# Shaping a nanobody against an acyl carrier protein

The target is an acyl carrier protein from Vallitalea. Its binding site spans helices and loops, mixing acidic side chains with hydrophobic ones.

Target sequence: MVLGYVQKTIAEKIGVEKPKEISLEFSFVEDKRMNEDEFFSMLEDLEEEMQIDLVDYAWKFETVKQLVDYINRHK

Starting nanobody (VHH): QVQLVESGGGLVQAGGSLRLSCAASGRTRRLRKFGWFRQAPGKEREFVAVVDFLWRDADYAHSVKGRFTISRDNAKNTVYLQMNSLKPEDTAVYYCAVGIYRRGGGRDEYWGQGTQVTVSS

A model of the two together, with the target as the first chain:
């Protein structure tokens, strides 16, 4: 579902072998494992998959949970 | 096709403070780094400060470190430069600049028209 796809997309961008280990608390801002280019590339991929606007609202997504919750509300 | 509008420049005595603002509008979808540069008469444009979007890490020219603070409001696509302990050598036209990354690589840069800061002794 949405969480699984988000986890897969993050894992692809930063080279994590086990997407399910990426927690809802993973912080794009604090963990610093995903740089700015990777973060926006992730959002662009998710926009294409979910057919919703994410990049213009990027400032709202500090954690995986916030991103997943936003997608679920606007699907 | 990003428009940048600077404000907050003016005349101030040495030791004083000014706060510059720069609002971005138009096609801001891929707006990433915001920065300030300055150019004094007869000199080349020089870097002042930059802040990134995600981690909000800031970097400063040595000459302004400790006196100037850059910050940004991502919801408003606006960057600020708080300038404290101003010196006559800070006199310059201050330019806002932004980098926009294209999908697939590459980068466009956009510049404001500048705002004059004059520091009298």
């Amino acid at each position: 579902m949405v969480l699984g796809y988000v986890q897969k997309t993050i894992a692809e961008k930063i080279g994590v072998e086990k997407p399910k280990e990426i927690s809802l608390e993973f912080s794009f801002v604090e963990d610093k494992r995903m740089n700015e280019d990777e973060f926006f590339s992730m959002l662009e991929d998710l926009e294409e998959e979910m057919q919703i606007d994410l990049v213009d609202y990027a400032w709202k997504f500090e954690t995986v949970k916030q991103l997943v919750d936003y997608i679920n509300r606007h699907k | 096709q990003v428009q940048l509008v600077e404000s907050g420049g003016g005349l101030v005595q040495a030791g004083g403070s000014l706060r510059l603002s720069c609002a971005a509008s138009g096609r801001t979808r891929r707006l990433r780094k915001f920065g300030w540069f300055r150019q004094a008469p007869g000199k080349e444009r020089e870097f002042v400060a930059v802040v990134d979007f995600l981690w909000r890490d800031a970097d400063y020219a040595h000459s302004v470190k400790g006196r100037f603070t850059i910050s940004r409001d991502n919801a408003k696509n606006t960057v600020y430069l708080q300038m404290n302990s101003l010196k006559p050598e800070d006199t310059a036209v201050y330019y806002c600049a932004v980098g926009i990354y294209r999908r697939g690589g590459g980068r466009d840069e956009y510049w404001g028209q500048g705002t004059q800061v004059t520091v009298s002794s």

Each effect described here rests on a computed assessment of a predicted structure, so neither structures nor outcomes are measured. Positions are numbered sequentially along each chain, without an antibody numbering scheme. Every round makes swaps in the binder and is compared with the template, the best design so far. The first template is the starting nanobody, which cannot be placed reliably on the target.

## R to L at position 32

What happens when CDR1 trades a positive charge for leucine? Predicted binding is essentially unchanged, and the template stays. The new leucine rests against target E36 and F40, but that brings no clear gain alone.

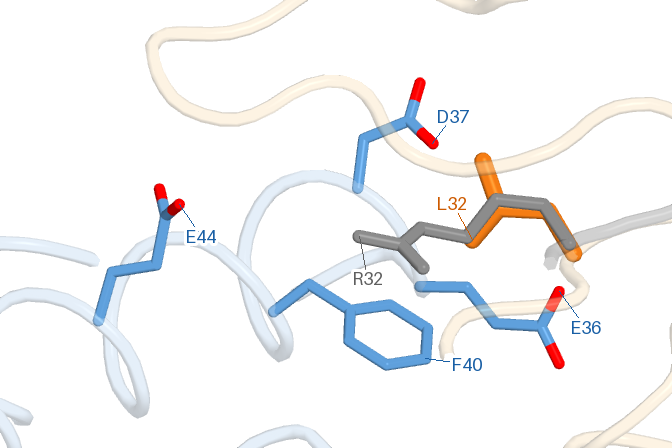
R to L at position 32 near target E36, D37 and F40, with the old side chain gray, the new one orange and target residues blue. The close-ups each come from a single predicted structure, whose polar contacts are dashed; some don't hold up in repeat predictions, and the text doesn't count them.

## D to G at position 52, Y to W at position 101

Does glycine in CDR2 pair well with a larger ring in CDR3? The pair is predicted to be harmful and is dropped. Neither design has a reliable pose, so contacts cannot explain why.

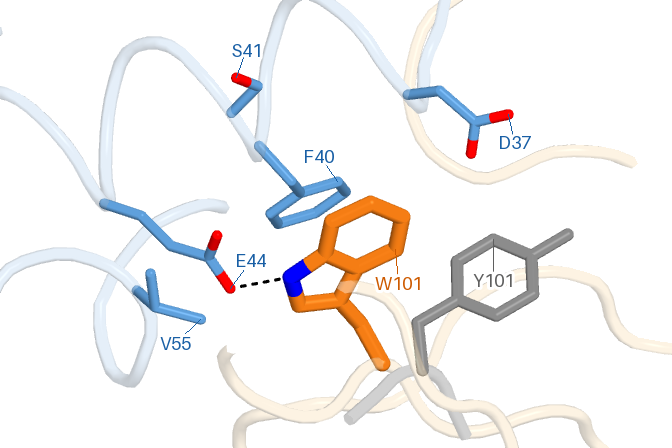
Y to W at position 101 near target D37, F40 and E44, with the old binder laid onto the new pose.

## R to N at position 29, D to G at position 52, Y to W at position 101

What if an asparagine in CDR1 joins those two swaps? Predicted binding is again reduced, and the template stands. The placement remains too uncertain to interpret.

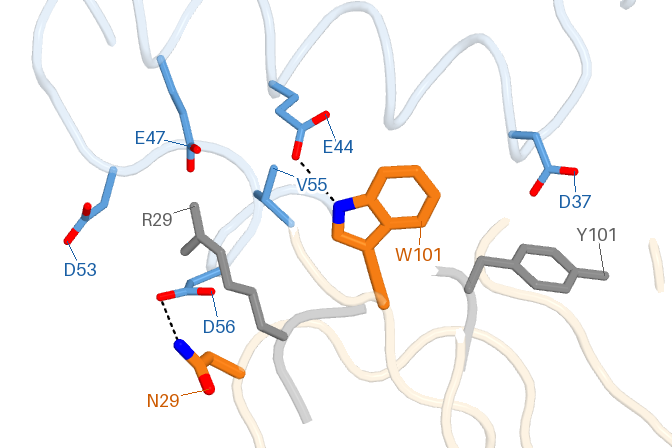
R to N at position 29 and Y to W at position 101, near target D37, E44 and D56.

## R to L at position 32, F to W at position 53

How does the CDR1 leucine fare alongside tryptophan in CDR2? The combination is expected to enhance affinity and becomes the template. Binder L32 lies against target E36, D37 and F40, while the backbone of binder W53 hydrogen-bonds to target E36.

Since leucine alone makes little difference, tryptophan appears to supply the gain, possibly in cooperation with it. Its bond uses the backbone, so the ring may act by shaping the loop.

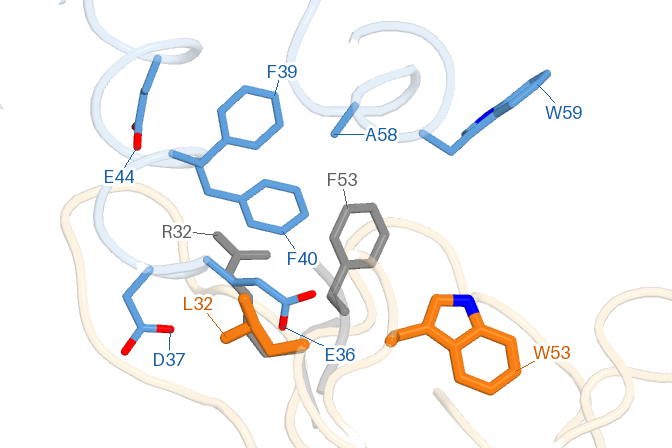
F to W at position 53 and R to L at position 32, near target E36, D37 and F40.

## D to S at position 57, Y to D at position 101

Can CDR2 give up an acid while CDR3 gains one? Predicted binding is sharply reduced, and both swaps are discarded. In the template, D57 forms a salt bridge with target K32, and Y101 touches target F40 and hydrogen-bonds to target E44. The variant has no dependable pose. Losing the bridge and putting an acid near E44 could each contribute.

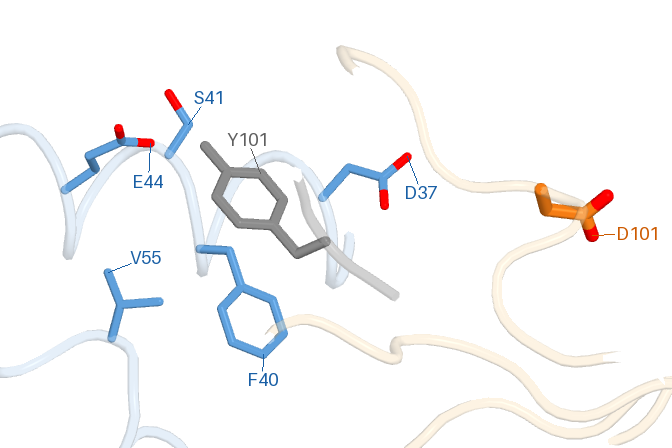
Y to D at position 101 near target F40 and E44, with the variant laid onto the template's pose.

## D to P at position 57, R to K at position 107

What about proline in CDR2 and a different base in CDR3? Together they are predicted to be very harmful, so the template stays. The original residues form salt bridges with target K32 and D37, respectively, and the variant's placement is uncertain. Proline cannot pair charges, and lysine may lack arginine's reach.

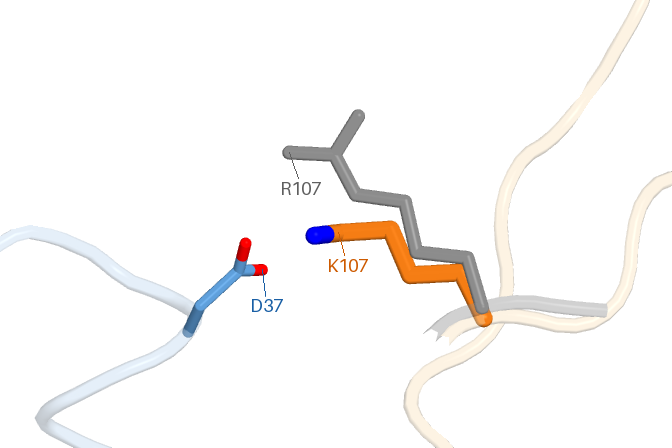
R to K at position 107 near target D37, overlaid on the template's pose.

## R to K at position 30, R to G at position 103, G to A at position 104

Is lysine in CDR1 compatible with two neighboring swaps in CDR3? This set is expected to reduce affinity and is not kept. Binder R30 and R103 form salt bridges with target D56 and E47, respectively, and the backbone of binder G104 bonds to target E44. With all three changed and no reliable pose, blame cannot be divided.

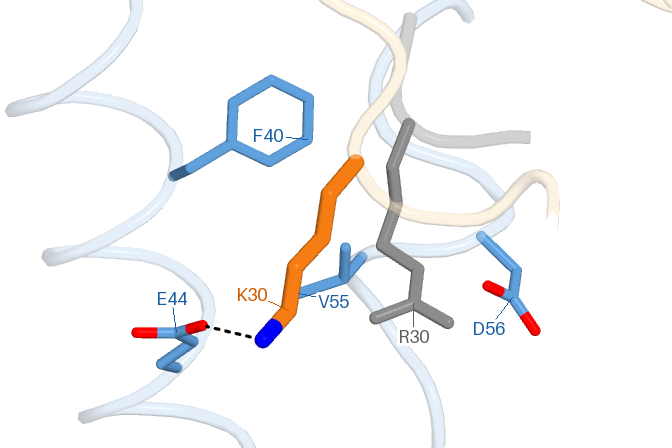
R to K at position 30 near target F40, V55 and D56.

## R to Y at position 30, D to N at position 52, R to F at position 103

Could two aromatics and an amide replace three charges? Predicted binding is greatly reduced, leaving the template in place. Binder D52 sits close to target E36, so asparagine might ease repulsion. However, neither ring can reproduce the arginines' salt bridges to target D56 and E47, which may be why the pose becomes uncertain.

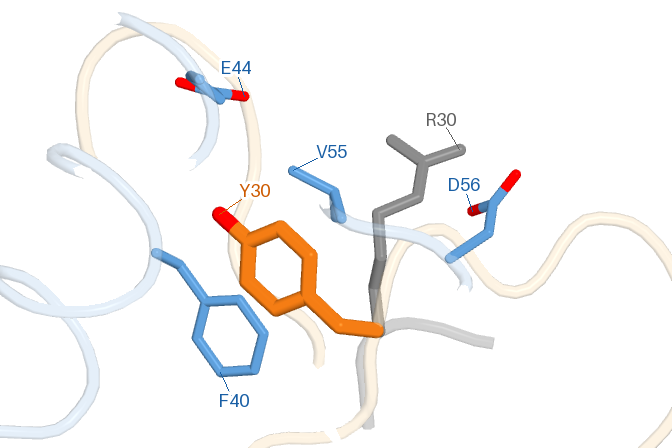
R to Y at position 30 near target F40, V55 and D56.

## G to L at position 104

How does leucine do in place of this CDR3 glycine? The swap is predicted to be very harmful and is rejected. Glycine's backbone hydrogen-bonds to target E44, whereas the leucine variant cannot be placed confidently. The loop probably needs glycine's small size or flexibility here.

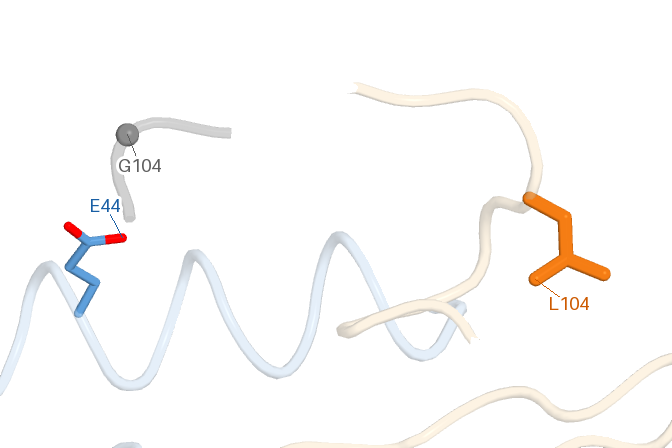
G to L at position 104 near target E44, overlaid on the template's pose.

## L to K at position 32, L to F at position 54

What follows when two leucines become a base and an aromatic? The pair is expected to reduce affinity greatly and is dropped. Template L32 touches target E36, D37 and F40, while L54 in CDR2 nestles among target E36, F39, F40 and W59. No clear pose remains. Lysine may pack poorly despite the nearby acids, and phenylalanine may crowd the target's rings.

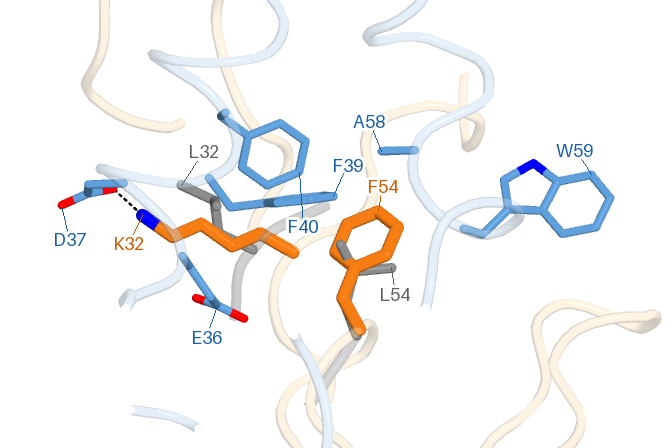
L to F at position 54 and L to K at position 32, near target E36, F39, F40 and W59.

## L to P at position 32, Y to R at position 101, G to A at position 104

Does proline in CDR1 work with arginine and alanine in CDR3? Predicted binding is strongly reduced, and the template stands. The swaps alter residues that contact target F40 and E44, and the placement becomes unreliable. Arginine could complement E44, but lost aromatic packing or backbone strain may outweigh that.

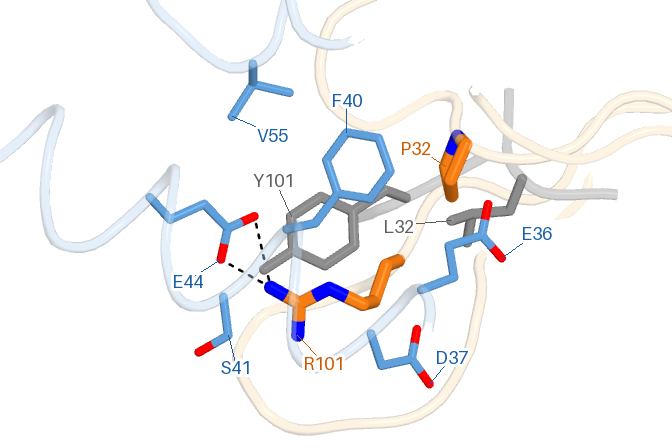
Y to R at position 101 and L to P at position 32, near target E36, F40 and E44.

## R to N at position 29, W to F at position 55

What do smaller side chains in CDR1 and CDR2 bring? They are predicted to be helpful, and both enter the template. Where binder R29 simply leans on target D56, asparagine hydrogen-bonds to its side chain and backbone. Binder F55 keeps tryptophan's contacts with target F28, V29, N35, E36 and F39 but loses a hydrogen bond to the target's M34 backbone. The new bonds may explain the gain, though neither swap is tested alone.

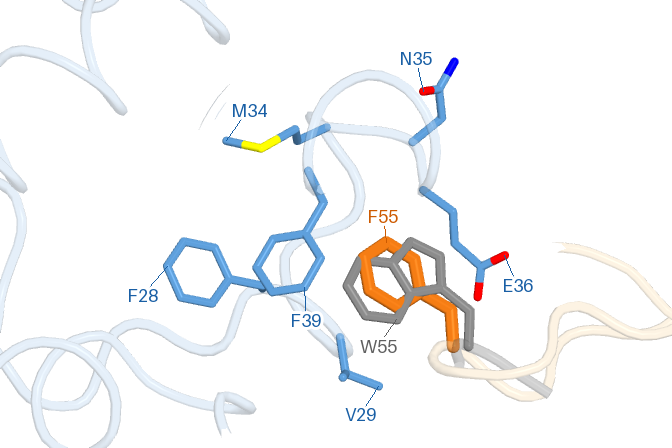
W to F at position 55 near target F28, V29, M34 and F39.

## L to F at position 31, Y to W at position 101, R to S at position 107

How do two bulkier residues combine with a serine? Predicted binding is improved, and all three carry forward. Binder W101 retains packing against target F40 and V55, and its hydrogen bond goes to target D37 where tyrosine's goes to E44. Binder F31, like the leucine before it, only grazes the target.

Serine gives up the salt bridge to target D37, but the binder's G106 backbone now bonds to that acid, and binder R103 gains a bridge to target E44. The benefit may come from this rearrangement as a whole. W101 and N29 now both belong to improved designs, which casts suspicion on glycine at position 52 in the early rounds.

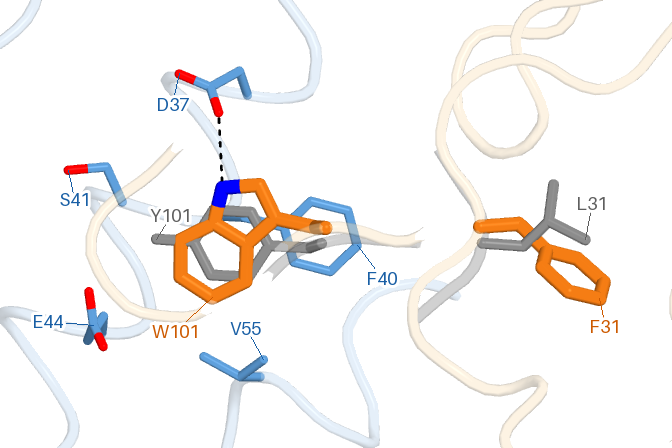
Y to W at position 101 and L to F at position 31, near target D37, F40, E44 and V55.

## F to D at position 31, L to Y at position 32, L to I at position 54

Will CDR1 accept an acid and a tyrosine while CDR2 takes isoleucine? The trio is predicted to be very harmful and is discarded. Both template leucines press against target E36 and F40, and the variant lacks a trustworthy pose. Reshaped packing or a new acid near E36 could be responsible.

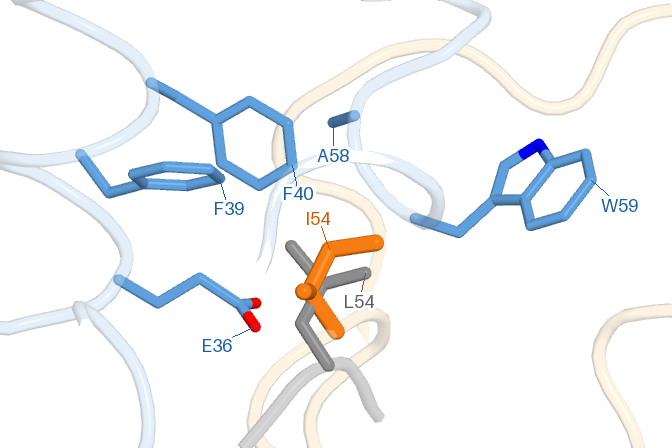
L to I at position 54 near target F39, F40 and W59.

## K to R at position 33, R to G at position 103

What if CDR1 gains an arginine and CDR3 loses one? This is expected to reduce affinity sharply, so neither swap stays. Binder K33 only brushes target E36, whereas binder R103 bridges target E44 and E47 and touches V55. Losing those bridges is the likelier cause, though the variant's pose is uncertain.

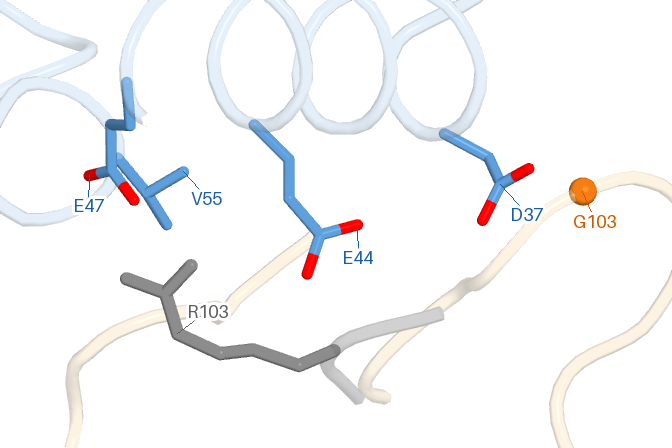
R to G at position 103 near target E44, E47 and V55, overlaid on the template's pose.

## I to V at position 100

Does trimming one carbon from CDR3 matter? The swap is expected to enhance affinity and joins the template. Neither side chain makes a consistent target contact. The hydrogen bond from binder N29 to the target's D56 backbone reappears, suggesting an indirect effect that the local contacts do not explain.

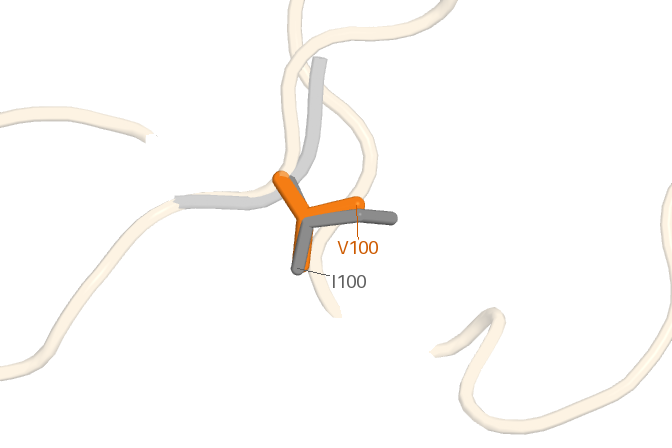
I to V at position 100, with no target residue close enough to draw.

## K to R at position 33, R to G at position 56, R to G at position 103

How does arginine in CDR1 fare with glycines in both other loops? Predicted binding is greatly reduced, and the template stays. Glycine cannot replace binder R56's salt bridge to target E62 or R103's bridges to target E44 and E47. That plausibly explains why no convincing pose emerges.

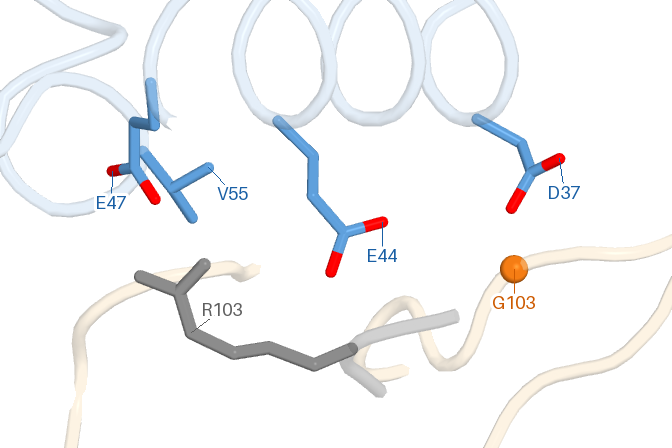
R to G at position 103 near target D37, E44 and E47, overlaid on the template's pose.

## L to Y at position 32, L to I at position 54, D to E at position 57

Can tyrosine and isoleucine work alongside a longer acid? They are predicted to be very harmful and are not kept. All three retain their predecessors' contacts, and tyrosine adds a hydrogen bond to target D37. Elsewhere, binder W101 shifts its bond from target D37 to E44, N29 loses its bond to the target's D56 backbone, and R30 leaves target F40. These shifts may matter, but they do not clearly explain so large a drop.

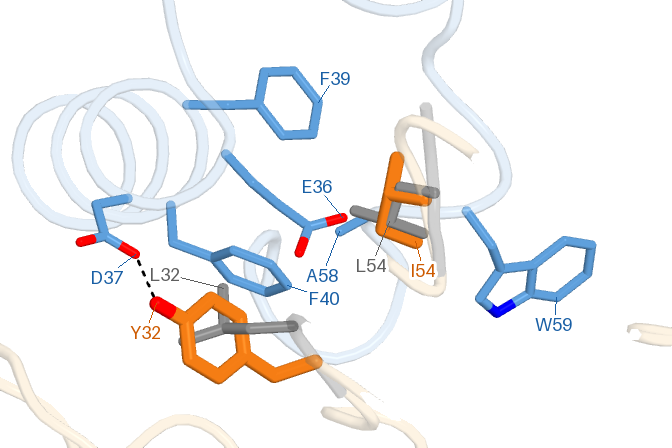
L to I at position 54 and L to Y at position 32, near target E36, D37, F40 and W59.

## K to R at position 33, R to G at position 103, with V100 present

Does this pair behave differently now that the template carries valine? Predicted binding is again sharply reduced, and the pair is dropped. The pose is unreliable, probably because binder R103's bridges to target E44 and E47 are gone.

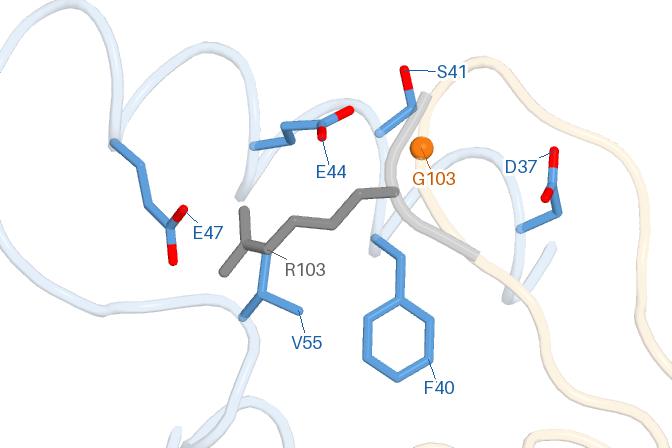
R to G at position 103 near target F40, E44 and E47, overlaid on the template's pose.

## What this target wants from a binder

The best design is the template carrying N29, F31, L32, W53, F55, V100, W101 and S107. Its predicted binding is greatly improved over the start, and its modelled interface is moderately confident.

Final sequence: QVQLVESGGGLVQAGGSLRLSCAASGRTNRFLKFGWFRQAPGKEREFVAVVDWLFRDADYAHSVKGRFTISRDNAKNTVYLQMNSLKPEDTAVYYCAVGVWRRGGGSDEYWGQGTQVTVSS

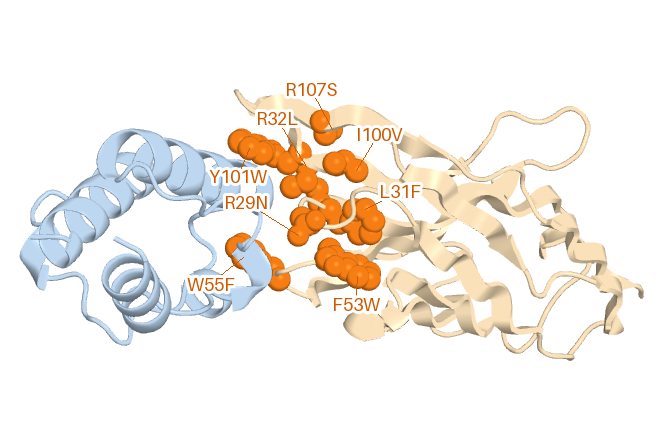
The final complex, with the target pale blue, the binder pale orange and side chains that differ from the start as orange spheres.

The predictions favor a hydrophobic center. Binder L32, L54 and W101 gather around target F40, while binder F55 covers target F28, V29 and F39. The backbones of binder W53, L54 and F55 all hydrogen-bond to target E36, and valine is preferred to isoleucine at binder position 100 despite making no steady contact.

Around that center, they favor complementary polar groups. Binder R30 and N29 meet target D56, R56 meets target E62, R103 meets target E44 and E47, and D57 meets target K32. Some charges appear dispensable, since improved designs lose the arginines at positions 29 and 107.

The clearest thing to avoid is bulk at binder G104. The predictions also disfavor designs that replace binder R103 or D57, reshape the leucines at 32 and 54, put a charge at 101, or remove D52 despite its closeness to target E36. Those warnings come from combined swaps, so each is less certain on its own.